# Changes to an antibody Fv against a BON domain-containing protein

An arginine in a loop distinguished this site on a BON domain-containing protein from Gemmataceae: both chains of the starting antibody Fv made polar contacts with it. All structures and binding effects here were computed rather than measured, and experiments might disagree.

Target sequence: MLHTPTGPVHVLPAHAAEPESTALLLAADIRLRHRGLLRELCIEVRDGGAVLHGHAVSYYGKQMALHEARRIGIAVVANRIVVDH

Starting Fv: VH: EVQLQESGPSLVKPSQTLSLTCSVTGDSITDEDVSWIRKFPGNKLEYMGYIHTGDVKGYHPSLKSRISITRDTSKNQYYLQLNSVTTEDTATYYCARHPEPYWGQGTSVTVSS VL: DIVLTQSPATLSVTPGDSVSLSCRASQSLGIDLHWYQQKSHESPRLLIKYIRVRASGIPSRFSGSGSGTDFTLSINSVETEDFGMYFCQQYSDDIDTFGGGTKLEIK

Predicted complex (target, then binder):
């Protein structure tokens, strides 16, 4: 399980159906925030940190995903986003 | 606090080009998308397109031949240009940022002779 | 293109009623189904993101549910401030689409 990021993050509704994982929602937020640069983003939780997966339009997009993950407090141990050339 | 505000003409004649400006205050526009959305009479919403860092753009297929979205980072502004307008382009036009729900207040544009 | 069909087009209710608004997608969606409210003379406001996550500051009487192609926005005990338009939206890498909207009006 990823650490909850710093700042106001509304993780889950209390009375809805089963909640989506925090990692799924954080990845969705980052992807939609940078939709022109990121096609797919997945945050894989591992012991000691997270691994980023997905597809980016450019190296800038790949680095922006890392920046966004770190900004919200995710300890990224590897960035395995593929740059589509 | 981030704010977006649309500006431009409220009346445009058919066959002319509609040009709108989205001015952003409270944040730099270098790292995020801005989208243009319009609301037709009858309350139907249409996503028109977006522009991102590095001038990466996407347009609605039905508008692709006559739409242009650009920006000027030194002025913290985005621009919408829609060529060859018809009365069917009468709408309220919004600029917005996603996934954070910052929408401008909208600007009403009527296309009429 | 993904088509979102909202029903009913208009829903007339008395304050205190509980209501459900439907959004049906032409193909299965992941979690990128969102709900907006637009009151008269206002810009759209995000209510629910990712099917069921309430946006910041949204009252608990609003909730979202569904999966696949069938999604629902529920308002438990409608208040006078809730009247207006409600739209579902899907986000995609190519182009977003909106549903046609449901007008919630006072009976």

Numbering is sequential along each chain. Binder residues are marked heavy or light, and unmarked residues belong to the target.

That arginine, R35, formed a salt bridge with light D96 and a hydrogen bond with heavy Y47. The heavy chain also covered the surrounding stretch from R33 to L37. On the preceding helix, light Y50 lay across L25, A28, D29 and L32. Each variant was compared with the reference, meaning the best design so far.

## Heavy P99K/E100R and light R52F

This combination was computed to be unfavorable. In the reference, heavy P99 rested against D29, L32 and R33, light R52 paired with E20, and heavy E100 had no consistent partner. The variant could not be placed reliably, so its contacts offered no explanation.

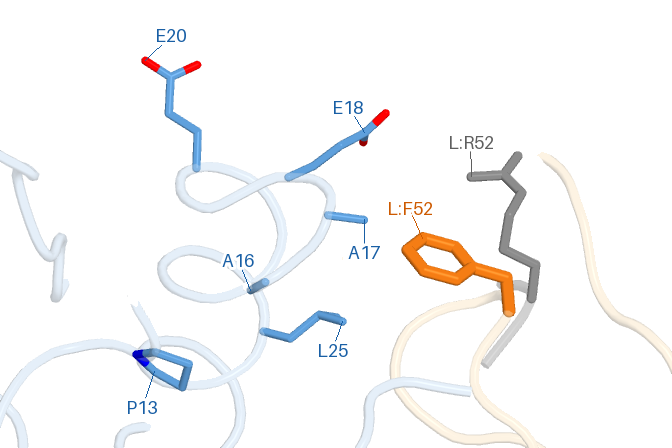
Light R52F near E20 and L25, with the old side chain gray, the new one orange and target residues blue. Throughout, dashed lines are the polar contacts of just the one model drawn; the text follows the consensus of the predictions, so the two can differ.

## Heavy Y50N and light Y50V/R52F

The variant underperformed in silico. It replaced the heavy tyrosine touching G36, the light tyrosine that covered the helix and hydrogen-bonded to D29, and the arginine paired with E20. Any of these losses might have mattered, but the new binding geometry was uncertain.

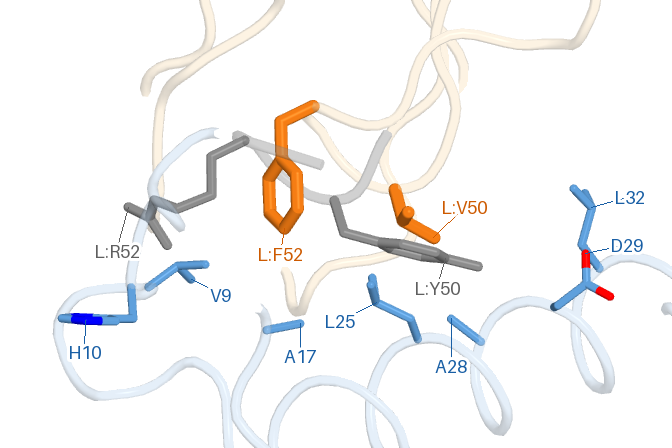
Light Y50V/R52F with L25, A28, D29 and L32.

## Heavy E100Y

Predicted binding was essentially unchanged by heavy E100Y. The glutamate had made no lasting contact, and the tyrosine only grazed D29, suggesting a peripheral position. Light Y91 gained contacts with R35 without evident benefit, and the starting design remained the reference.

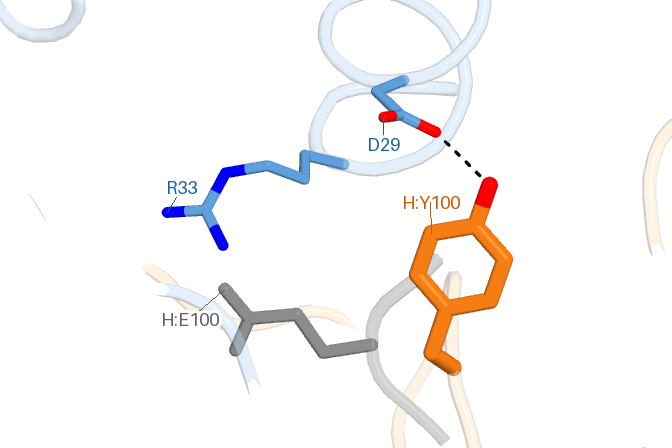
Heavy E100Y beside D29 and R33.

## Heavy D31K/V56A and light Y91D

The predicted effect of these changes was negative. Previously, the heavy D31 backbone bonded to H34, heavy V56 touched G36, and light Y91 met L32. A carboxylate beside leucine could be costly, but no dependable structure emerged and no change was isolated.

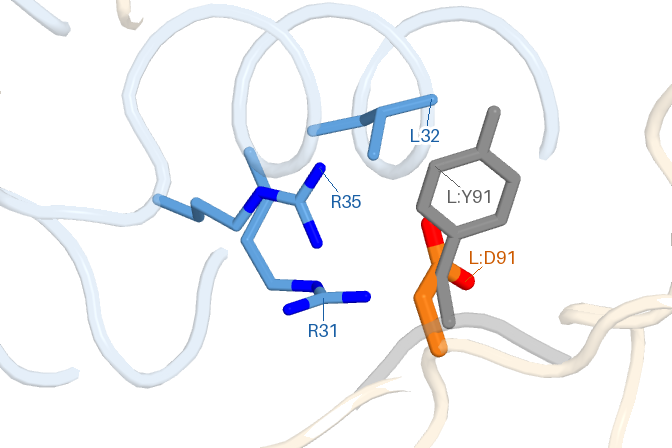
Light Y91D with R31, L32 and R35.

## Light D32Y

Light D32Y was predicted to improve binding and became the reference. The aspartate's salt bridge with R31 gave way to a ring packed against A28 and L32. The light Y91 backbone gained a hydrogen bond to R31, while light S92 and light D93 lost contacts with R35 and R39, respectively. Covering the helix's nonpolar face was apparently worth more than the charge pair.

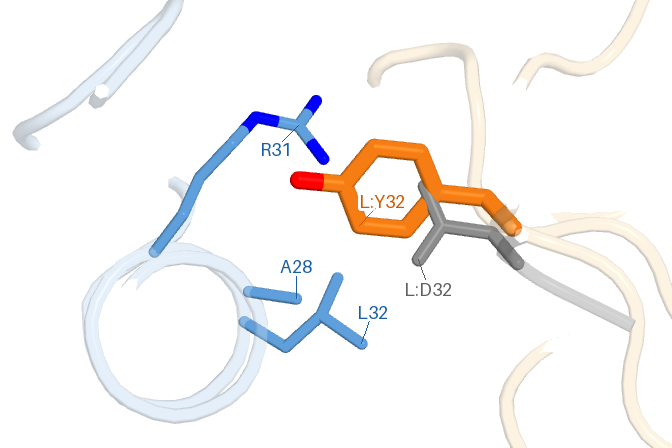
Light D32Y beside A28, R31 and L32.

## Light Y91A

Light Y91A outperformed the new reference in silico and was carried forward. Alanine preserved both the L32 contact and the backbone hydrogen bond to R31, and heavy P99 regained packing against L32. With a tyrosine now at light position 32, a smaller neighbor may have relieved crowding.

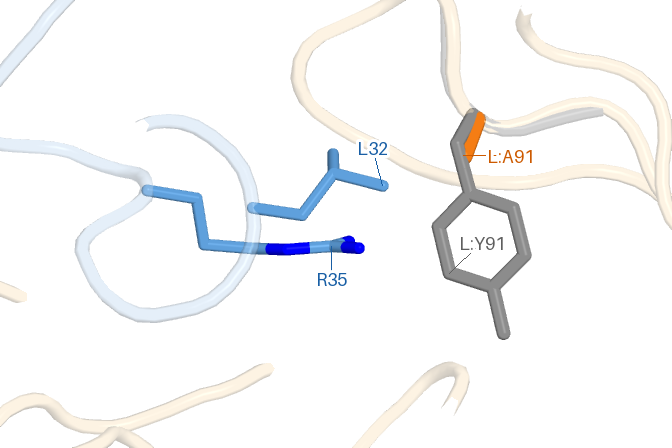
Light Y91A near L32 and R35, with the old binder laid onto the new pose.

## Heavy H52Y

Heavy H52Y was computed to be unfavorable. Histidine had hydrogen-bonded to H34 and touched H34 and L37, whereas tyrosine lay against H34 and G36 without that bond. Backbone bonds from heavy D31 to H34 and heavy D33 to R33 also disappeared, suggesting that the larger ring disturbed the fit along the loop.

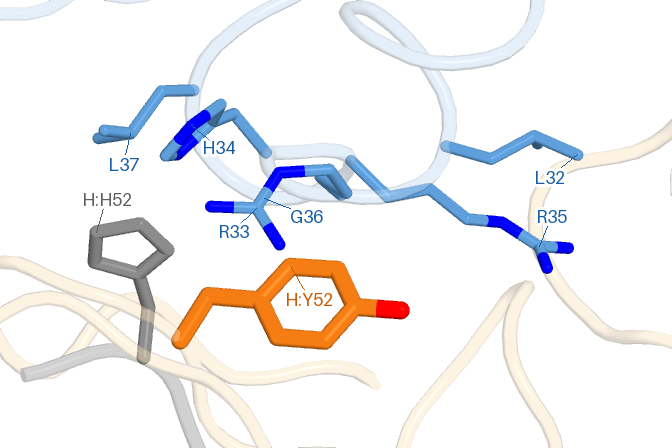
Heavy H52Y beside the target stretch from L32 to L37.

## Light I31L/Y50N/S92G

Together, these changes were predicted to impair binding severely. Light I31 had contacted E20 and L24, and light S92 had only brushed R31. Losing light Y50's broad hold on the helix was a plausible cause, but remained a guess, given the accompanying changes and an unresolved pose.

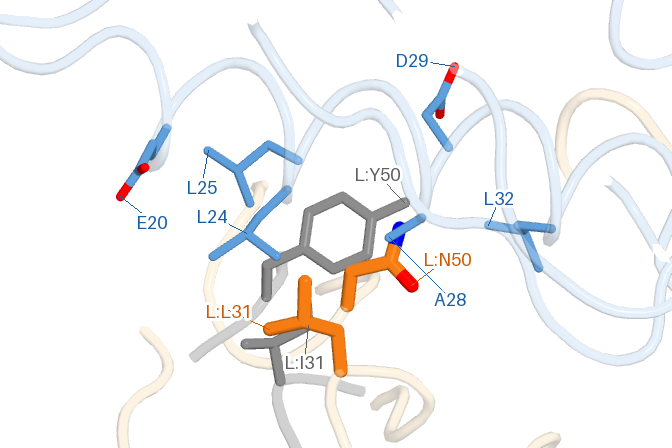
Light I31L/Y50N with E20, L24, L25, A28, D29 and L32.

## Light Y32W

The predicted effect of light Y32W was strongly negative. Tryptophan covered A28, R31 and L32 as tyrosine had, but lacked the hydrogen bond that tyrosine made to R31 in the reference. Light A91 also lost its contacts with R31 and L32. The position seemed to require a particular ring size and polar group.

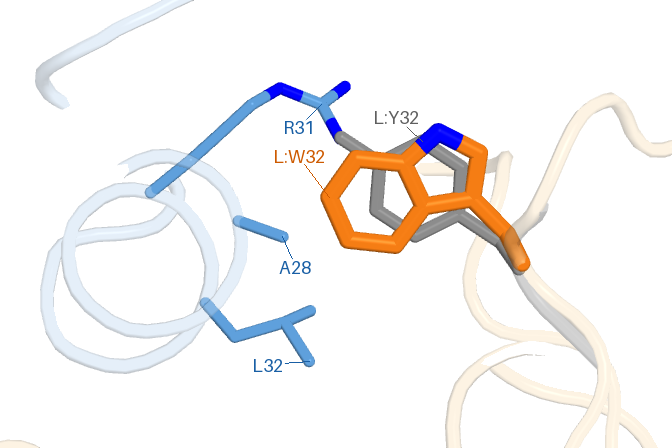
Light Y32W near A28, R31 and L32, with the old binder superimposed on the new pose.

## Light H34L

Light H34L was computed to be about neutral and was not kept. The histidine had scarcely reached L32, and leucine found no regular partner. The heavy D31 backbone lost its bond to target H34 at no apparent cost.

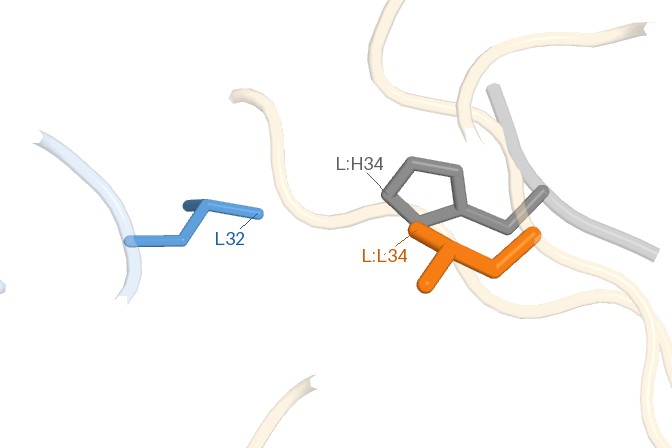
Light H34L near target L32.

## Light V53W

Light V53W underperformed in silico. Tryptophan kept valine's contact with L25 and added S21, but E20 lost its contact with light I31 and its salt bridge with light R52. Heavy E32 also stopped packing against R33. The extra bulk probably cost more elsewhere than it gained locally.

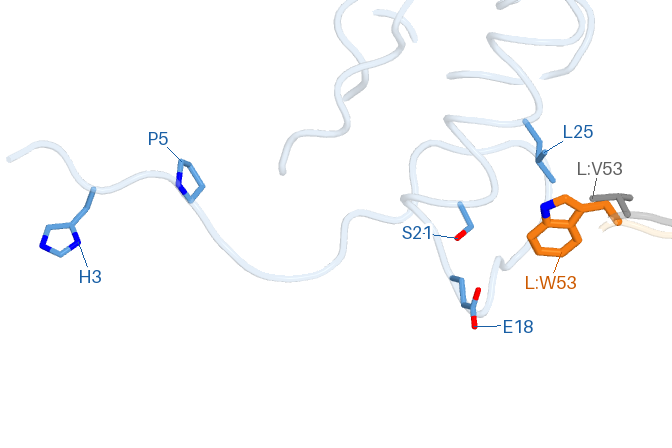
Light V53W with E18, S21 and L25.

## Light D94R

The charge reversal light D94R left predicted binding about level and was not retained. Aspartate had only skimmed R35, and the arginine sat near the similarly charged R39. Meanwhile, the light S92 backbone gained a hydrogen bond to R31, perhaps offsetting some repulsion.

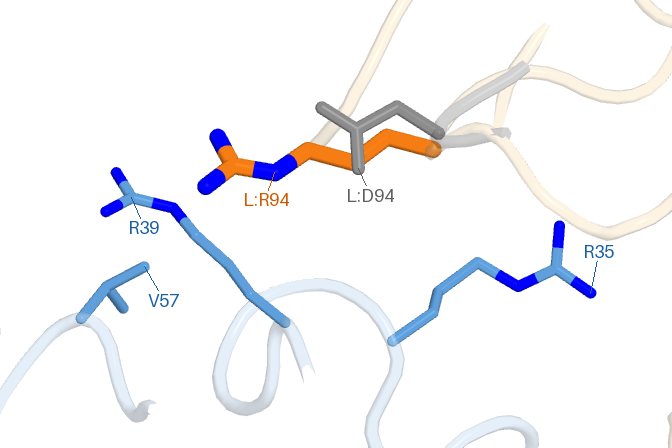
Light D94R among R35, R39 and V57.

## Light K49Y

This framework change was computed to be highly unfavorable. Lysine had made marginal contact with D29, and tyrosine instead grazed H10 in a shifted pose. Heavy H52 and light I31 gained contacts, but heavy D31, heavy E32 and heavy D33 lost interactions with R33 or H34. The damage thus seemed to arise largely away from the changed residue.

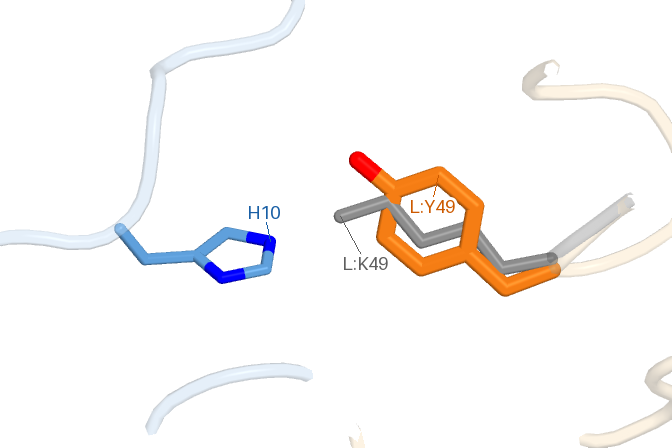
Light K49Y near H10, with the old binder overlaid on the new pose.

## Heavy V56M

Heavy V56M roughly matched the reference in silico and was set aside. Packing moved from G36 to L37, while heavy D31 came close to another negative charge, E68. Exchanging one small nonpolar contact for another apparently offered little.

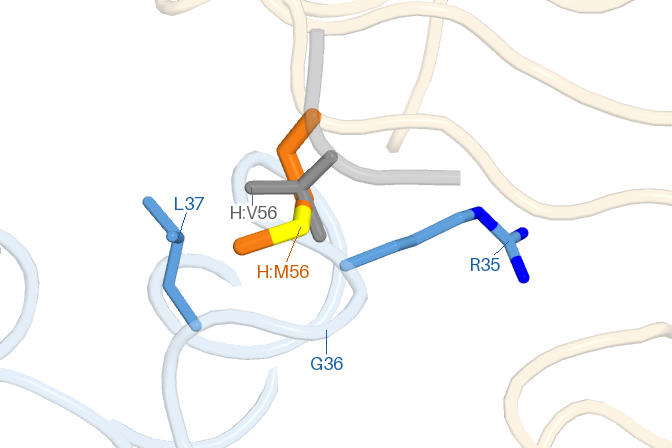
Heavy V56M beside R35, G36 and L37.

## Light K49S

Light K49S was predicted to impair binding. Serine gave up lysine's faint contact with D29. As with tyrosine, heavy H52 gained a bond to the R33 backbone while heavy residues 31 to 33 lost interactions. Since large and small replacements caused the same losses, the lysine's charge or reach may have helped orient the Fv.

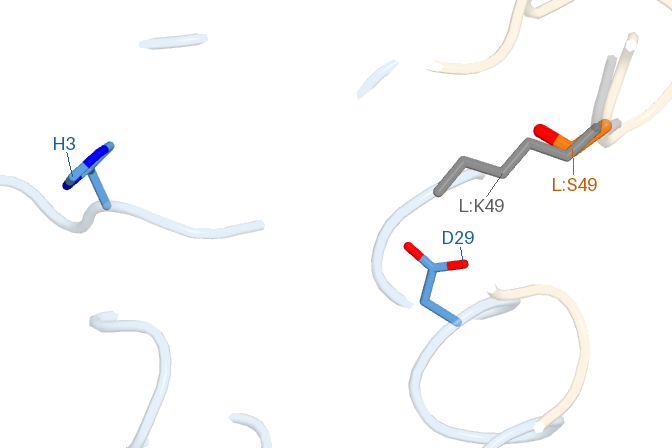
Light K49S with H3 and D29.

## Heavy D31S/H52N/P99N

The predicted effect of this trio was positive, and it became the reference. The backbone bond from heavy position 31 moved from H34 to R33. Heavy N52 kept the L37 contact and bonded to the R35 backbone instead of H34. Heavy N99 lay against R33, whereas proline had met L32.

The pose shifted, adding packing of heavy D33 against R33 and heavy Y47 against R35, plus a hydrogen bond from heavy T53 to H34. In exchange, heavy V56 left G36, and R31 lost its packing with light Y32 and its bond to light A91. Compact polar residues may have let the loop settle more closely, but no single change could be credited.

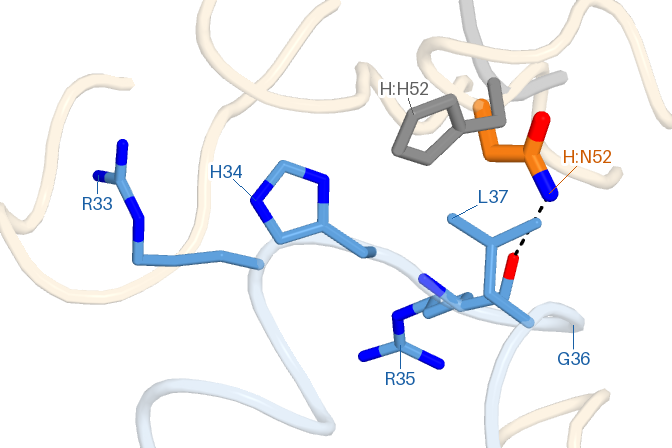
Heavy H52N with R33, H34, R35, G36 and L37.

## The final design and what the predictions favored

The best design combined heavy D31S/H52N/P99N with light D32Y/Y91A. It far outperformed the starting Fv in silico, and its interface was predicted with confidence.

Final Fv: VH: EVQLQESGPSLVKPSQTLSLTCSVTGDSITSEDVSWIRKFPGNKLEYMGYINTGDVKGYHPSLKSRISITRDTSKNQYYLQLNSVTTEDTATYYCARHNEPYWGQGTSVTVSS VL: DIVLTQSPATLSVTPGDSVSLSCRASQSLGIYLHWYQQKSHESPRLLIKYIRVRASGIPSRFSGSGSGTDFTLSINSVETEDFGMYFCQQASDDIDTFGGGTKLEIK

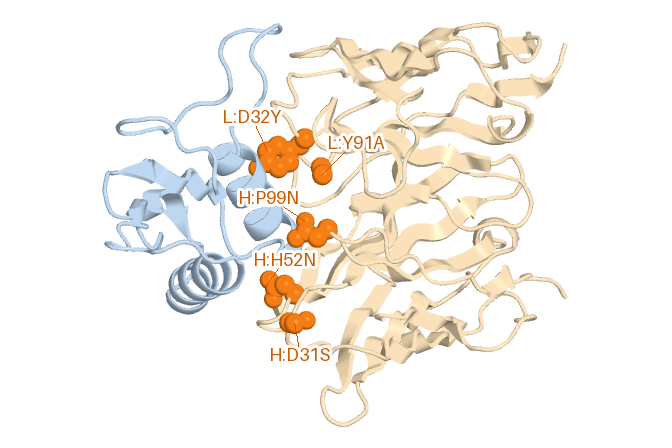
The whole final complex, with the target pale blue, the binder pale orange and side chains that differ from the start as orange spheres.

Along the helix, the predictions favored tyrosines that combined nonpolar packing with hydrogen bonding. Light Y32 and light Y50 covered A28 and L32 while bonding to R31 and D29, respectively. Modest nonpolar side chains suited their neighbors, with light A91 against L32 and light V53 against L25. Light R52 supplied a positive partner for E20, and light K49 was worth keeping despite its slight contact.

From R33 through the loop, the favored surface was polar. Heavy E32 and light D96 paired with R33 and R35, and heavy Y47 and heavy Y50 packed against R35. Heavy S31, heavy D33, heavy N52 and heavy T53 provided hydrogen bonds, many involving backbone atoms.

The predictions argued against tryptophan at light positions 32 and 53, tyrosine at heavy position 52, and tyrosine or serine in place of light K49. Each came with lost contacts elsewhere, so a side chain was best judged by its effect on the whole interface.